# Mutating an antibody Fv against a CARDB domain-containing protein

The target is a CARDB domain-containing protein from *Luteolibacter pohnpeiensis*.

Target sequence, possibly a single domain: MGALLWEVFLTDSKTADLTISLGNPTTLNGNTRIPVFLRNLGKKSAENIQIEVLAEPDQKSELTIDFIARGSKAEATAVFHGTIPRNAMSAQITGYQND

Starting Fv, numbered sequentially along each chain: VH: EVQLVESGGGLVQPGRSLTLSCGASGFYFRLRTMHWVRQAPGKGLEWVSGINPRGDNTGYADSVKGRFIISRDNAKNSLYLHMRSLTAEDTALYYCAKTEPQIEDGGIILDYWGQGTLVTVSS VL: QSVLTQPPSVSAAPGQKVAISCSGSTSNIGVLGVSWYQQFPGTAPKLLLYDNNKRPSGIPDRFSGSKSGTSATLGITGLQTGDEAVYFCSTWDYKLAAVLFGGGTKLTVL

Modelled complex:
């Protein structure tokens, strides 16, 4: 999803412009780990960034990143049970605050 | 196999409304951002609208804002475009396309496209 | 006029090479990945390259891409008559909150 539409919900032109993407999953001991990458393209820092990662058929991981400075990147990891291919997962930013 | 099948196009008079549909299969529709892209006869590609997986974040090209509404029904694996106040400038082949998330640069990737449904707006 | 600027046409002989440029800005190509699409007459566009230079499965390595500053380039070597098509660049513009396409470049293989 993730990169196109989060900015449409921003009602304040001074808010950070965040992108989100998924990396390549790895599987170890029956679990799947997937990196989640964020970039702040905007003019302001973003704080308390809420992220939702979904995995088919019924798993959800909620992540928080405390802070991303303007022009900077951040990474988090979601973990799911089972072997889950990348195409069965999605990530979205569900909220954040400007500094 | 990914399949995207658009329908609902046709000939309409200016000022009228039309709803396009796109049926999707072969991928987890509820997890993917979906887009409408149009192409006027003999012209280039123009992004029209996009919608996130939850359906709560939408975007529109300036040329269609206030007239077009994108929506989705994840239970039916269906994407919709409700078009109002149509003009001759809306005449185009309308494609449904899906996004695949990619690592690193955060760009937009329309990895599968339907064959399009033709909308002709003419008196 | 397109925000992403492409030459309207390019041509070269079979076996030769061409480069197709796409010029954008700091709010799009300068900070975000570029995709390229190939469109044959009467068909839907097909993803050719993504993330500037990555090829989906089935795209031969004679198709390549690069980015420098606010410009991207599609390179095609070993031209074949089957490469005649229109080529579009595309990226997100975070200030316009829109997906952009270039105007398209028609490749003729003579």
């Amino acid at each position: 999803m993730g990169a196109l539409l989060w900015e449409v919900f921003l009602t304040d032109s001074k808010t950070a412009d965040l992108t989100i993407s998924l990396g390549n999953p790895t599987t170890l001991n029956g679990n799947t780990r997937i990196p989640v990458f964020l970039r702040n393209l905007g003019k302001k820092s973003a704080e308390n960034i809420q992220i939702e990662v979904l995995a088919e058929p019924d798993q959800k991981s909620e992540l928080t990143i405390d802070f991303i400075a303007r022009g900077s990147k951040a990474e988090a990891t979601a973990v799911f049970h089972g072997t889950i291919p990348r195409n069965a997962m999605s990530a979205q930013i569900t909220g954040y605050q400007n500094d | 196999e990914v399949q995207l099948v658009e329908s609902g196009g046709g000939l309409v008079q200016p000022g009228r409304s039309l709803t396009l549909s796109c049926g999707a299969s072969g991928f987890y529709f509820r997890l993917r951002t979906m887009h409408w892209v149009r192409q006027a006869p003999g012209k280039g590609l123009e992004w029209v609208s996009g919608i996130n997986p939850r359906g709560d974040n939408t975007g529109y090209a300036d040329s269609v804002k206030g007239r077009f509404i994108i929506s989705r029904d994840n239970a039916k694996n269906s994407l919709y475009l409700h078009m109002r106040s149509l003009t001759a400038e809306d005449t185009a082949l309308y494609y449904c396309a899906k996004t695949e998330p990619q690592i690193e640069d955060g760009g937009i990737i329309l990895d599968y496209w339907g064959q399009g449904t033709l909308v002709t707006v003419s008196s | 006029q397109s925000v992403l600027t492409q030459p309207p046409s390019v041509s070269a002989a079979p076996g030769q090479k061409v480069a197709i440029s796409c010029s954008g800005s700091t709010s799009n190509i300068g900070v975000l990945g570029v995709s390229w699409y190939q469109q044959f007459p009467g068909t839907a566009p097909k993803l050719l390259l993504y993330d500037n230079n990555k090829r989906p499965s089935g795209i031969p390595d004679r198709f390549s891409g690069s980015k420098s500053g606010t410009s991207a380039t599609l390179g095609i070597t070993g031209l074949q008559t089957g490469d005649e098509a229109v080529y579009f660049c595309s990226t997100w513009d975070y200030k316009l909150a829109a997906v952009l396409f270039g105007g398209g470049t028609k490749l003729t293989v003579l």

All structures and binding effects here are computed, and none has been tested experimentally.

## 1. Heavy-chain R54Y and light-chain W92Y

With heavy-chain R54Y and light-chain W92Y in place, the binder is predicted to roughly match the starting design, which remains the working design. In CDR-H2, tyrosine trades arginine's salt bridge to target E52 for a hydrogen bond and packs against E52, L54 and Q92, perhaps an even exchange. Light-chain Y92 only grazes target F9.

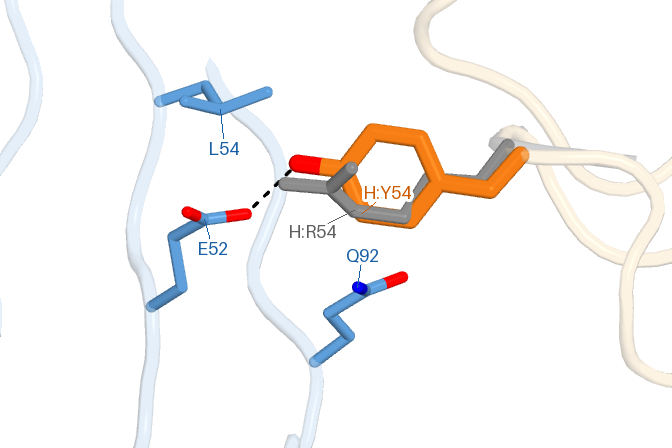
Heavy-chain R54Y beside target E52, L54 and Q92, with the old side chain gray, the new one orange and target residues blue. Each close-up shows one of several predicted models, with close polar atoms joined by dashes; the description keeps to bonds found in a majority of the models.

## 2. Heavy-chain P53H and T99F

Predicted affinity for the heavy-chain P53H and T99F variant goes down, so neither mutation is kept. P53 rests against target Q92, while T99 has no steady target contact. Both replacements are bulkier, but without a reliable modeled pose, the cause stays unclear.

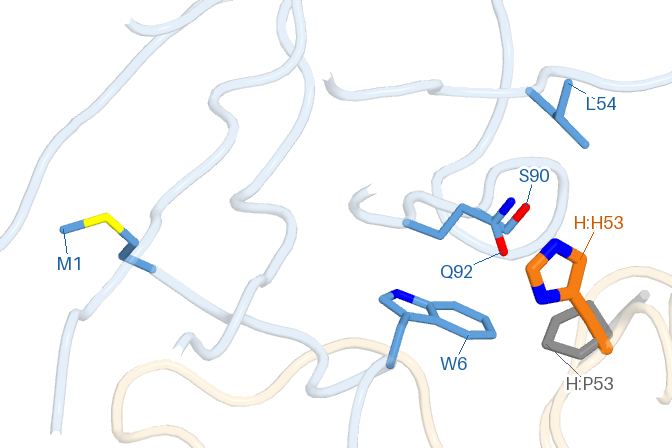
Heavy-chain P53H near target L54, S90 and Q92.

## 3. Heavy-chain R32Y and H35L

In simulations, the heavy-chain R32Y and H35L variant binds far less favorably than the working design and is dropped. R32, in CDR-H1, hydrogen-bonds to the backbone of target N87 and M89, a job suited to arginine's several donors. Losing those bonds may explain the result, but the new pose is uncertain, and H35 could support the loops despite lacking steady target contact.

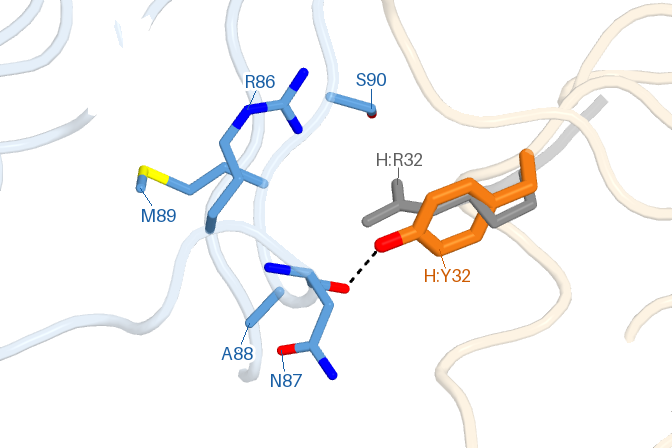
Heavy-chain R32Y beside target N87, A88 and M89.

## 4. Light-chain W92Y

Light-chain W92Y alone looks like a wash in the predictions and is set aside. The CDR-L3 tryptophan has no steady target contact, whereas tyrosine, in a shifted pose, packs against target V8 and F9 and hydrogen-bonds to their backbone. Extra contacts evidently need not improve a design.

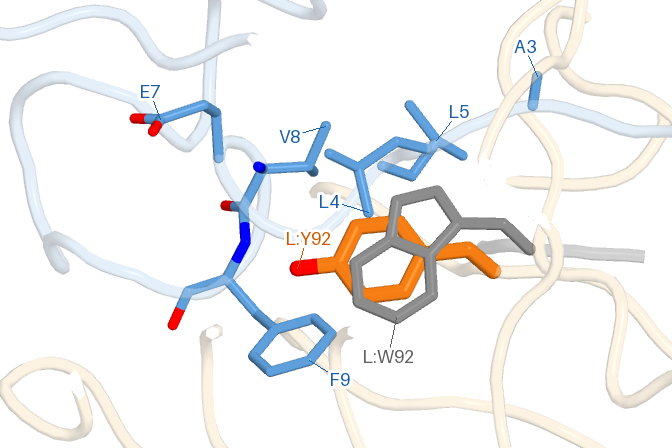
Light-chain W92Y near target V8 and F9.

## 5. Heavy-chain L31F and E104Q

Heavy-chain L31F with E104Q greatly weakens predicted binding, and both are discarded. L31 nestles among target L54, E56, A88, M89 and S90, where a phenyl ring may be too large. E104 only brushes target S21 and R39, although its charge could matter. No dependable pose emerges to separate these explanations.

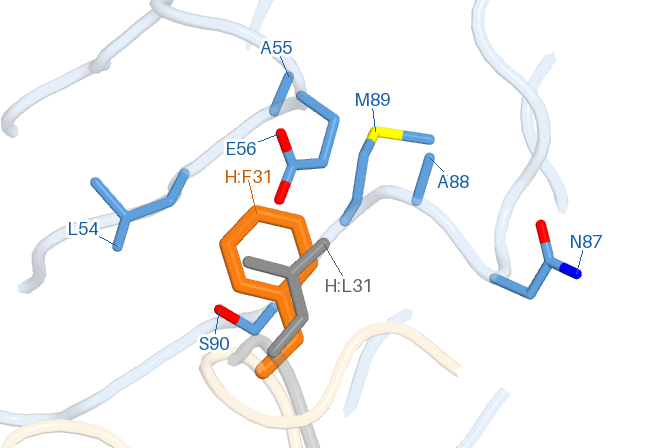
Heavy-chain L31F among target L54, E56, A88, M89 and S90.

## 6. Heavy-chain P53I

For heavy-chain P53I, computed binding improves, and this becomes the working design. Isoleucine packs against target Q92 just as proline does. As the pose shifts, the backbone of heavy-chain L31 gains a hydrogen bond to target S90, while heavy-chain N52 loses one to Q92. Releasing proline's backbone constraint may let the loops settle better.

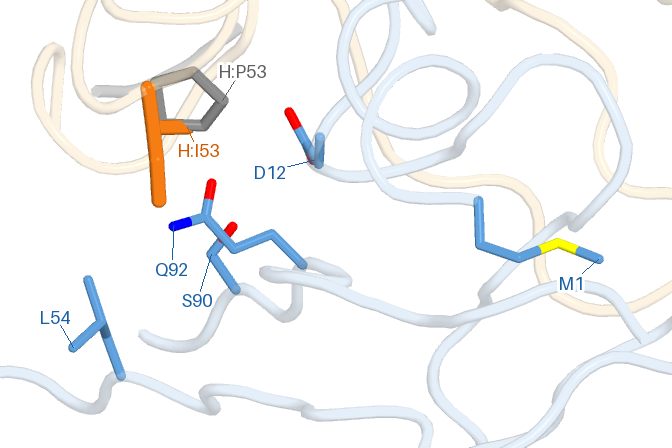
Heavy-chain P53I near target L54, S90 and Q92.

## 7. Heavy-chain R30Q and R54W

With heavy-chain R30Q and R54W, the binder is predicted to fall far short of the working design, so both arginines stay. R30 forms a salt bridge with target E56, and R54 with target E52. Removing both positive charges from this acidic patch is a plausible cause, though the pose is unreliable and neither mutation is tested alone.

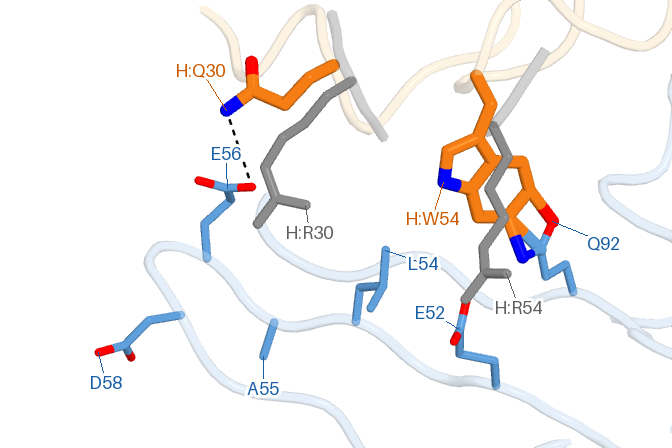
Heavy-chain R30Q and R54W near target E52, L54 and E56.

## 8. Light-chain A97G

Predicted affinity for light-chain A97G stays about the same, and alanine is retained. Its methyl group in CDR-L3 just reaches target V8 and L10, while glycine makes no steady contact. So faint a touch probably contributes little.

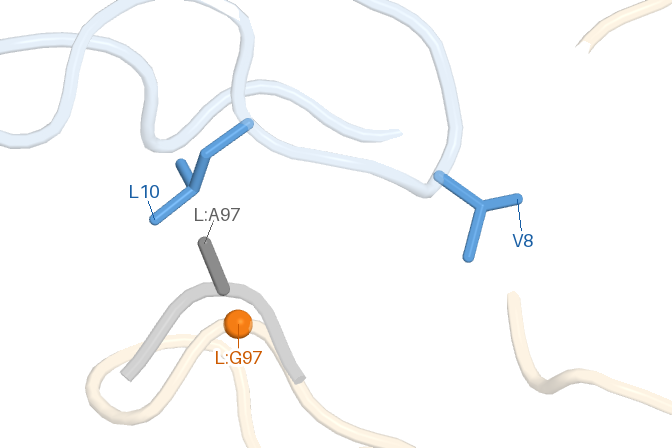
Light-chain A97G near target V8 and L10.

## 9. Heavy-chain T33N and light-chain W92Y

In simulations, heavy-chain T33N with light-chain W92Y binds about as favorably as the working design, which is unchanged. Heavy-chain position 33 goes from no steady contact to grazing target D12. Light-chain position 92 moves from target F9 to K14 as the pose shifts. Its changing partners suggest that it is not an anchor.

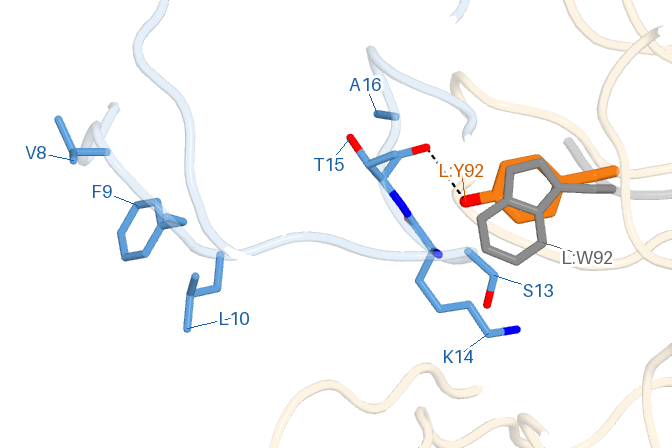
Light-chain W92Y near target F9 and K14.

## 10. Heavy-chain R54F and G106S

The heavy-chain R54F and G106S variant looks like a step backward in the modeling and is dropped. Phenylalanine packs against target E52, L54 and Q92, as tyrosine does in variant 1, but offers E52 neither a charge nor a hydrogen bond. That suggests E52 needs a polar partner. However, heavy-chain R32 also loses its bond to target M89, and G106S could strain CDR-H3 without any steady target contact.

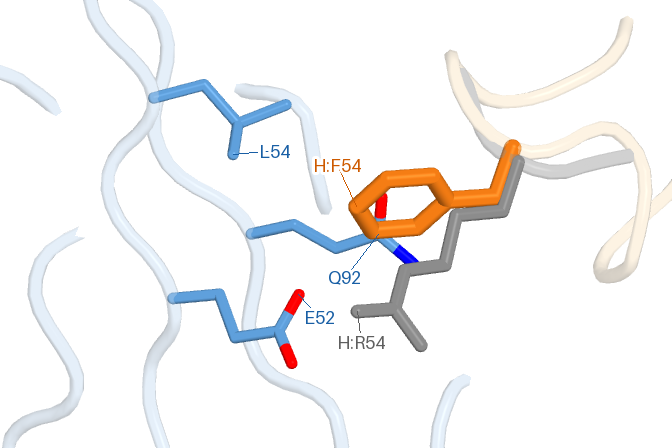
Heavy-chain R54F beside target E52, L54 and Q92.

## 11. Heavy-chain T33S and light-chain Y94H

Heavy-chain T33S with light-chain Y94H strengthens predicted binding, and both enter the working design. Light-chain Y94 packs against target L41 and hydrogen-bonds to its backbone. Histidine keeps the packing but bonds instead to target D17, whose carboxylate suits an imidazole donor. Neither residue at heavy-chain position 33 contacts the target steadily, but the pose shifts, so the credit cannot be divided.

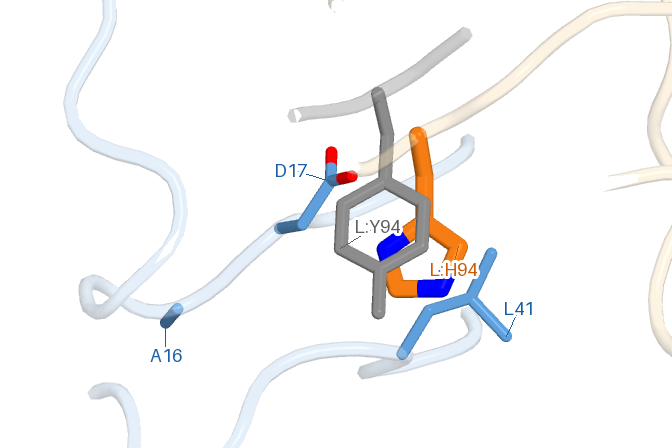
Light-chain Y94H beside target D17 and L41.

## 12. Heavy-chain Q102P and light-chain W92Y

For heavy-chain Q102P with light-chain W92Y, computed binding improves, and both are carried forward. In CDR-H3, proline keeps glutamine's backbone-to-backbone hydrogen bond with target L22, adds packing against S21, and bonds through its backbone to R86. Neighboring heavy-chain P101 gains contacts with target L22 and R86, while heavy-chain L31 loses its bond to target S90.

Proline may stiffen the loop in a shape that fits this strand. Light-chain Y92 has no steady target contact and was neutral earlier, which points toward Q102P without isolating it.

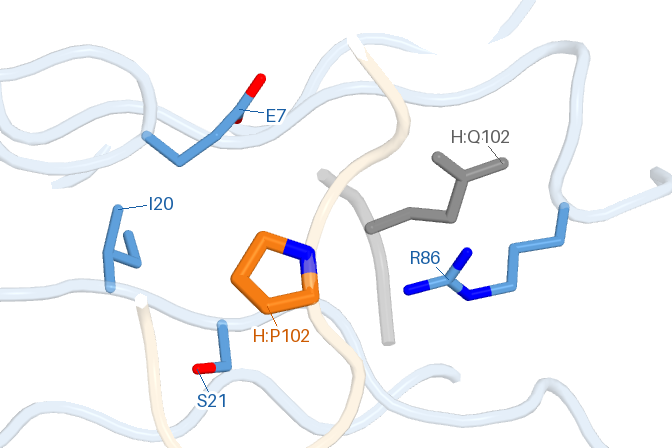
Heavy-chain Q102P near target S21 and R86, with the old binder laid onto the new pose.

## 13. Light-chain A97G

With light-chain A97G on this newer background, the binder is predicted to roughly match the working design, so alanine stays. Neither residue now contacts the target steadily, consistent with a dispensable methyl group.

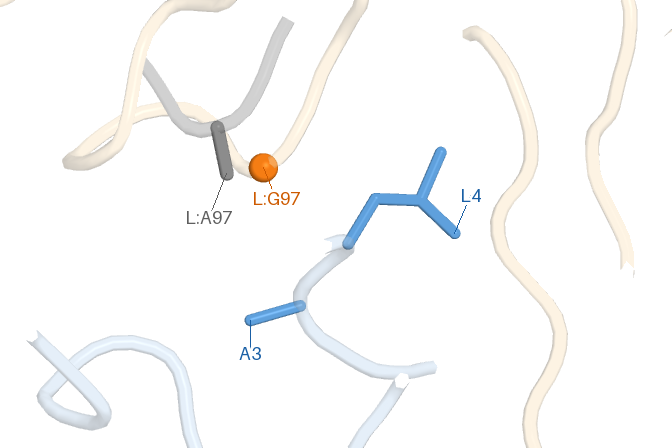
Light-chain A97G with target A3 and L4.

## 14. Heavy-chain P102Y

Predicted affinity for heavy-chain P102Y goes down, and proline is kept. Tyrosine packs against target L22 and R86 and hydrogen-bonds to the R86 backbone, but the loop slips. The backbone bond to L22 passes to heavy-chain P101, which loses its bond to R86, and heavy-chain I103 replaces E104 in bonding to target S21. Loop shape seems to matter more here than side-chain size.

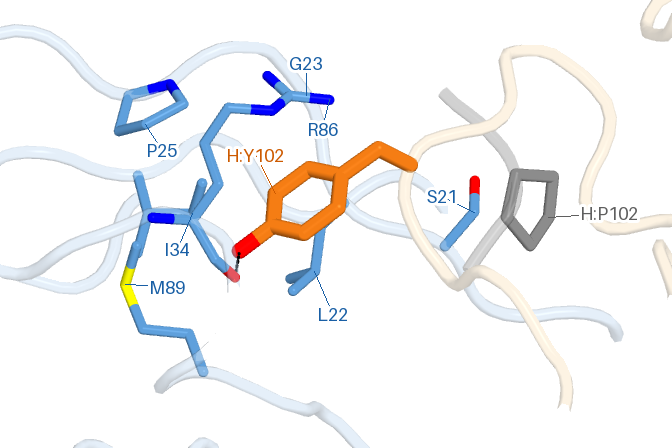
Heavy-chain P102Y near target S21, L22 and R86.

## 15. Heavy-chain I103Y and light-chain L32F

In simulations, heavy-chain I103Y with light-chain L32F binds about as favorably as the working design and is not adopted. Heavy-chain I103 skims the target around S21 to N24, while tyrosine packs against R86. Light-chain F32 keeps leucine's contact with target L41 and adds T19. Heavy-chain E104 loses its backbone bond to target S21, perhaps offsetting the extra packing.

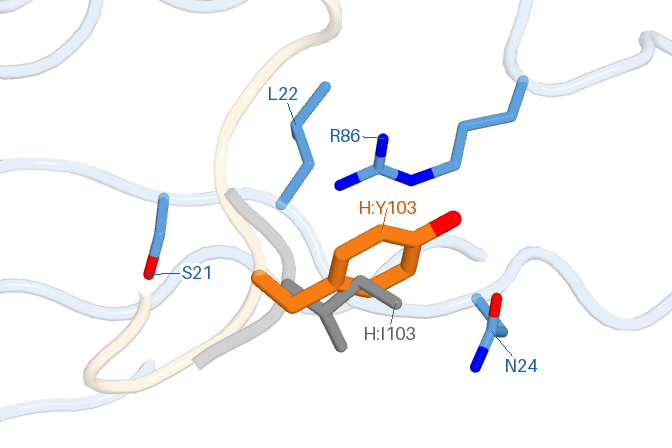
Heavy-chain I103Y near target S21, L22, N24 and R86.

## The resulting design

Variant 12 is the best overall, carrying heavy-chain T33S, P53I and Q102P and light-chain W92Y and Y94H. It is predicted to bind far better than the starting design, with a confidently modeled interface.

Final sequence: VH: EVQLVESGGGLVQPGRSLTLSCGASGFYFRLRSMHWVRQAPGKGLEWVSGINIRGDNTGYADSVKGRFIISRDNAKNSLYLHMRSLTAEDTALYYCAKTEPPIEDGGIILDYWGQGTLVTVSS VL: QSVLTQPPSVSAAPGQKVAISCSGSTSNIGVLGVSWYQQFPGTAPKLLLYDNNKRPSGIPDRFSGSKSGTSATLGITGLQTGDEAVYFCSTYDHKLAAVLFGGGTKLTVL

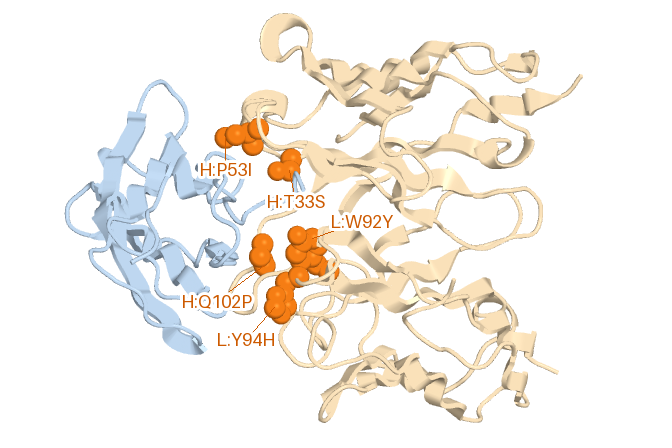
The final complex, with the target pale blue, the binder pale orange and side chains that differ from the start as orange spheres.

## What this target wants from a binder

The predictions favor complementary charges: heavy-chain R30 and R54 against target E56 and E52, and heavy-chain E100 against target R86. Heavy-chain R32 supplies donors to the backbone of target R86 and M89. Between these polar contacts, they favor aliphatic side chains, with heavy-chain L31 among target L54, A88 and M89, and heavy-chain I53 on target Q92. Heavy-chain Y28 covers target E56 and A88.

In CDR-H3, the models favor prolines at 101 and 102 in a loop whose backbone bonds to target S21, L22 and R86. Light-chain V31, L32 and H94 gather around target L41, and the V31 backbone bonds to target R39. The H94 bond to target D17 does not persist in the final model, and light-chain positions 92 and 97 appear to matter little.

The predictions discourage tyrosine at heavy-chain 102. Less certainly, because these mutations come in pairs, they also discourage aromatic rings at heavy-chain 31, 32 and 53, and leaving target E52 and E56 without polar partners.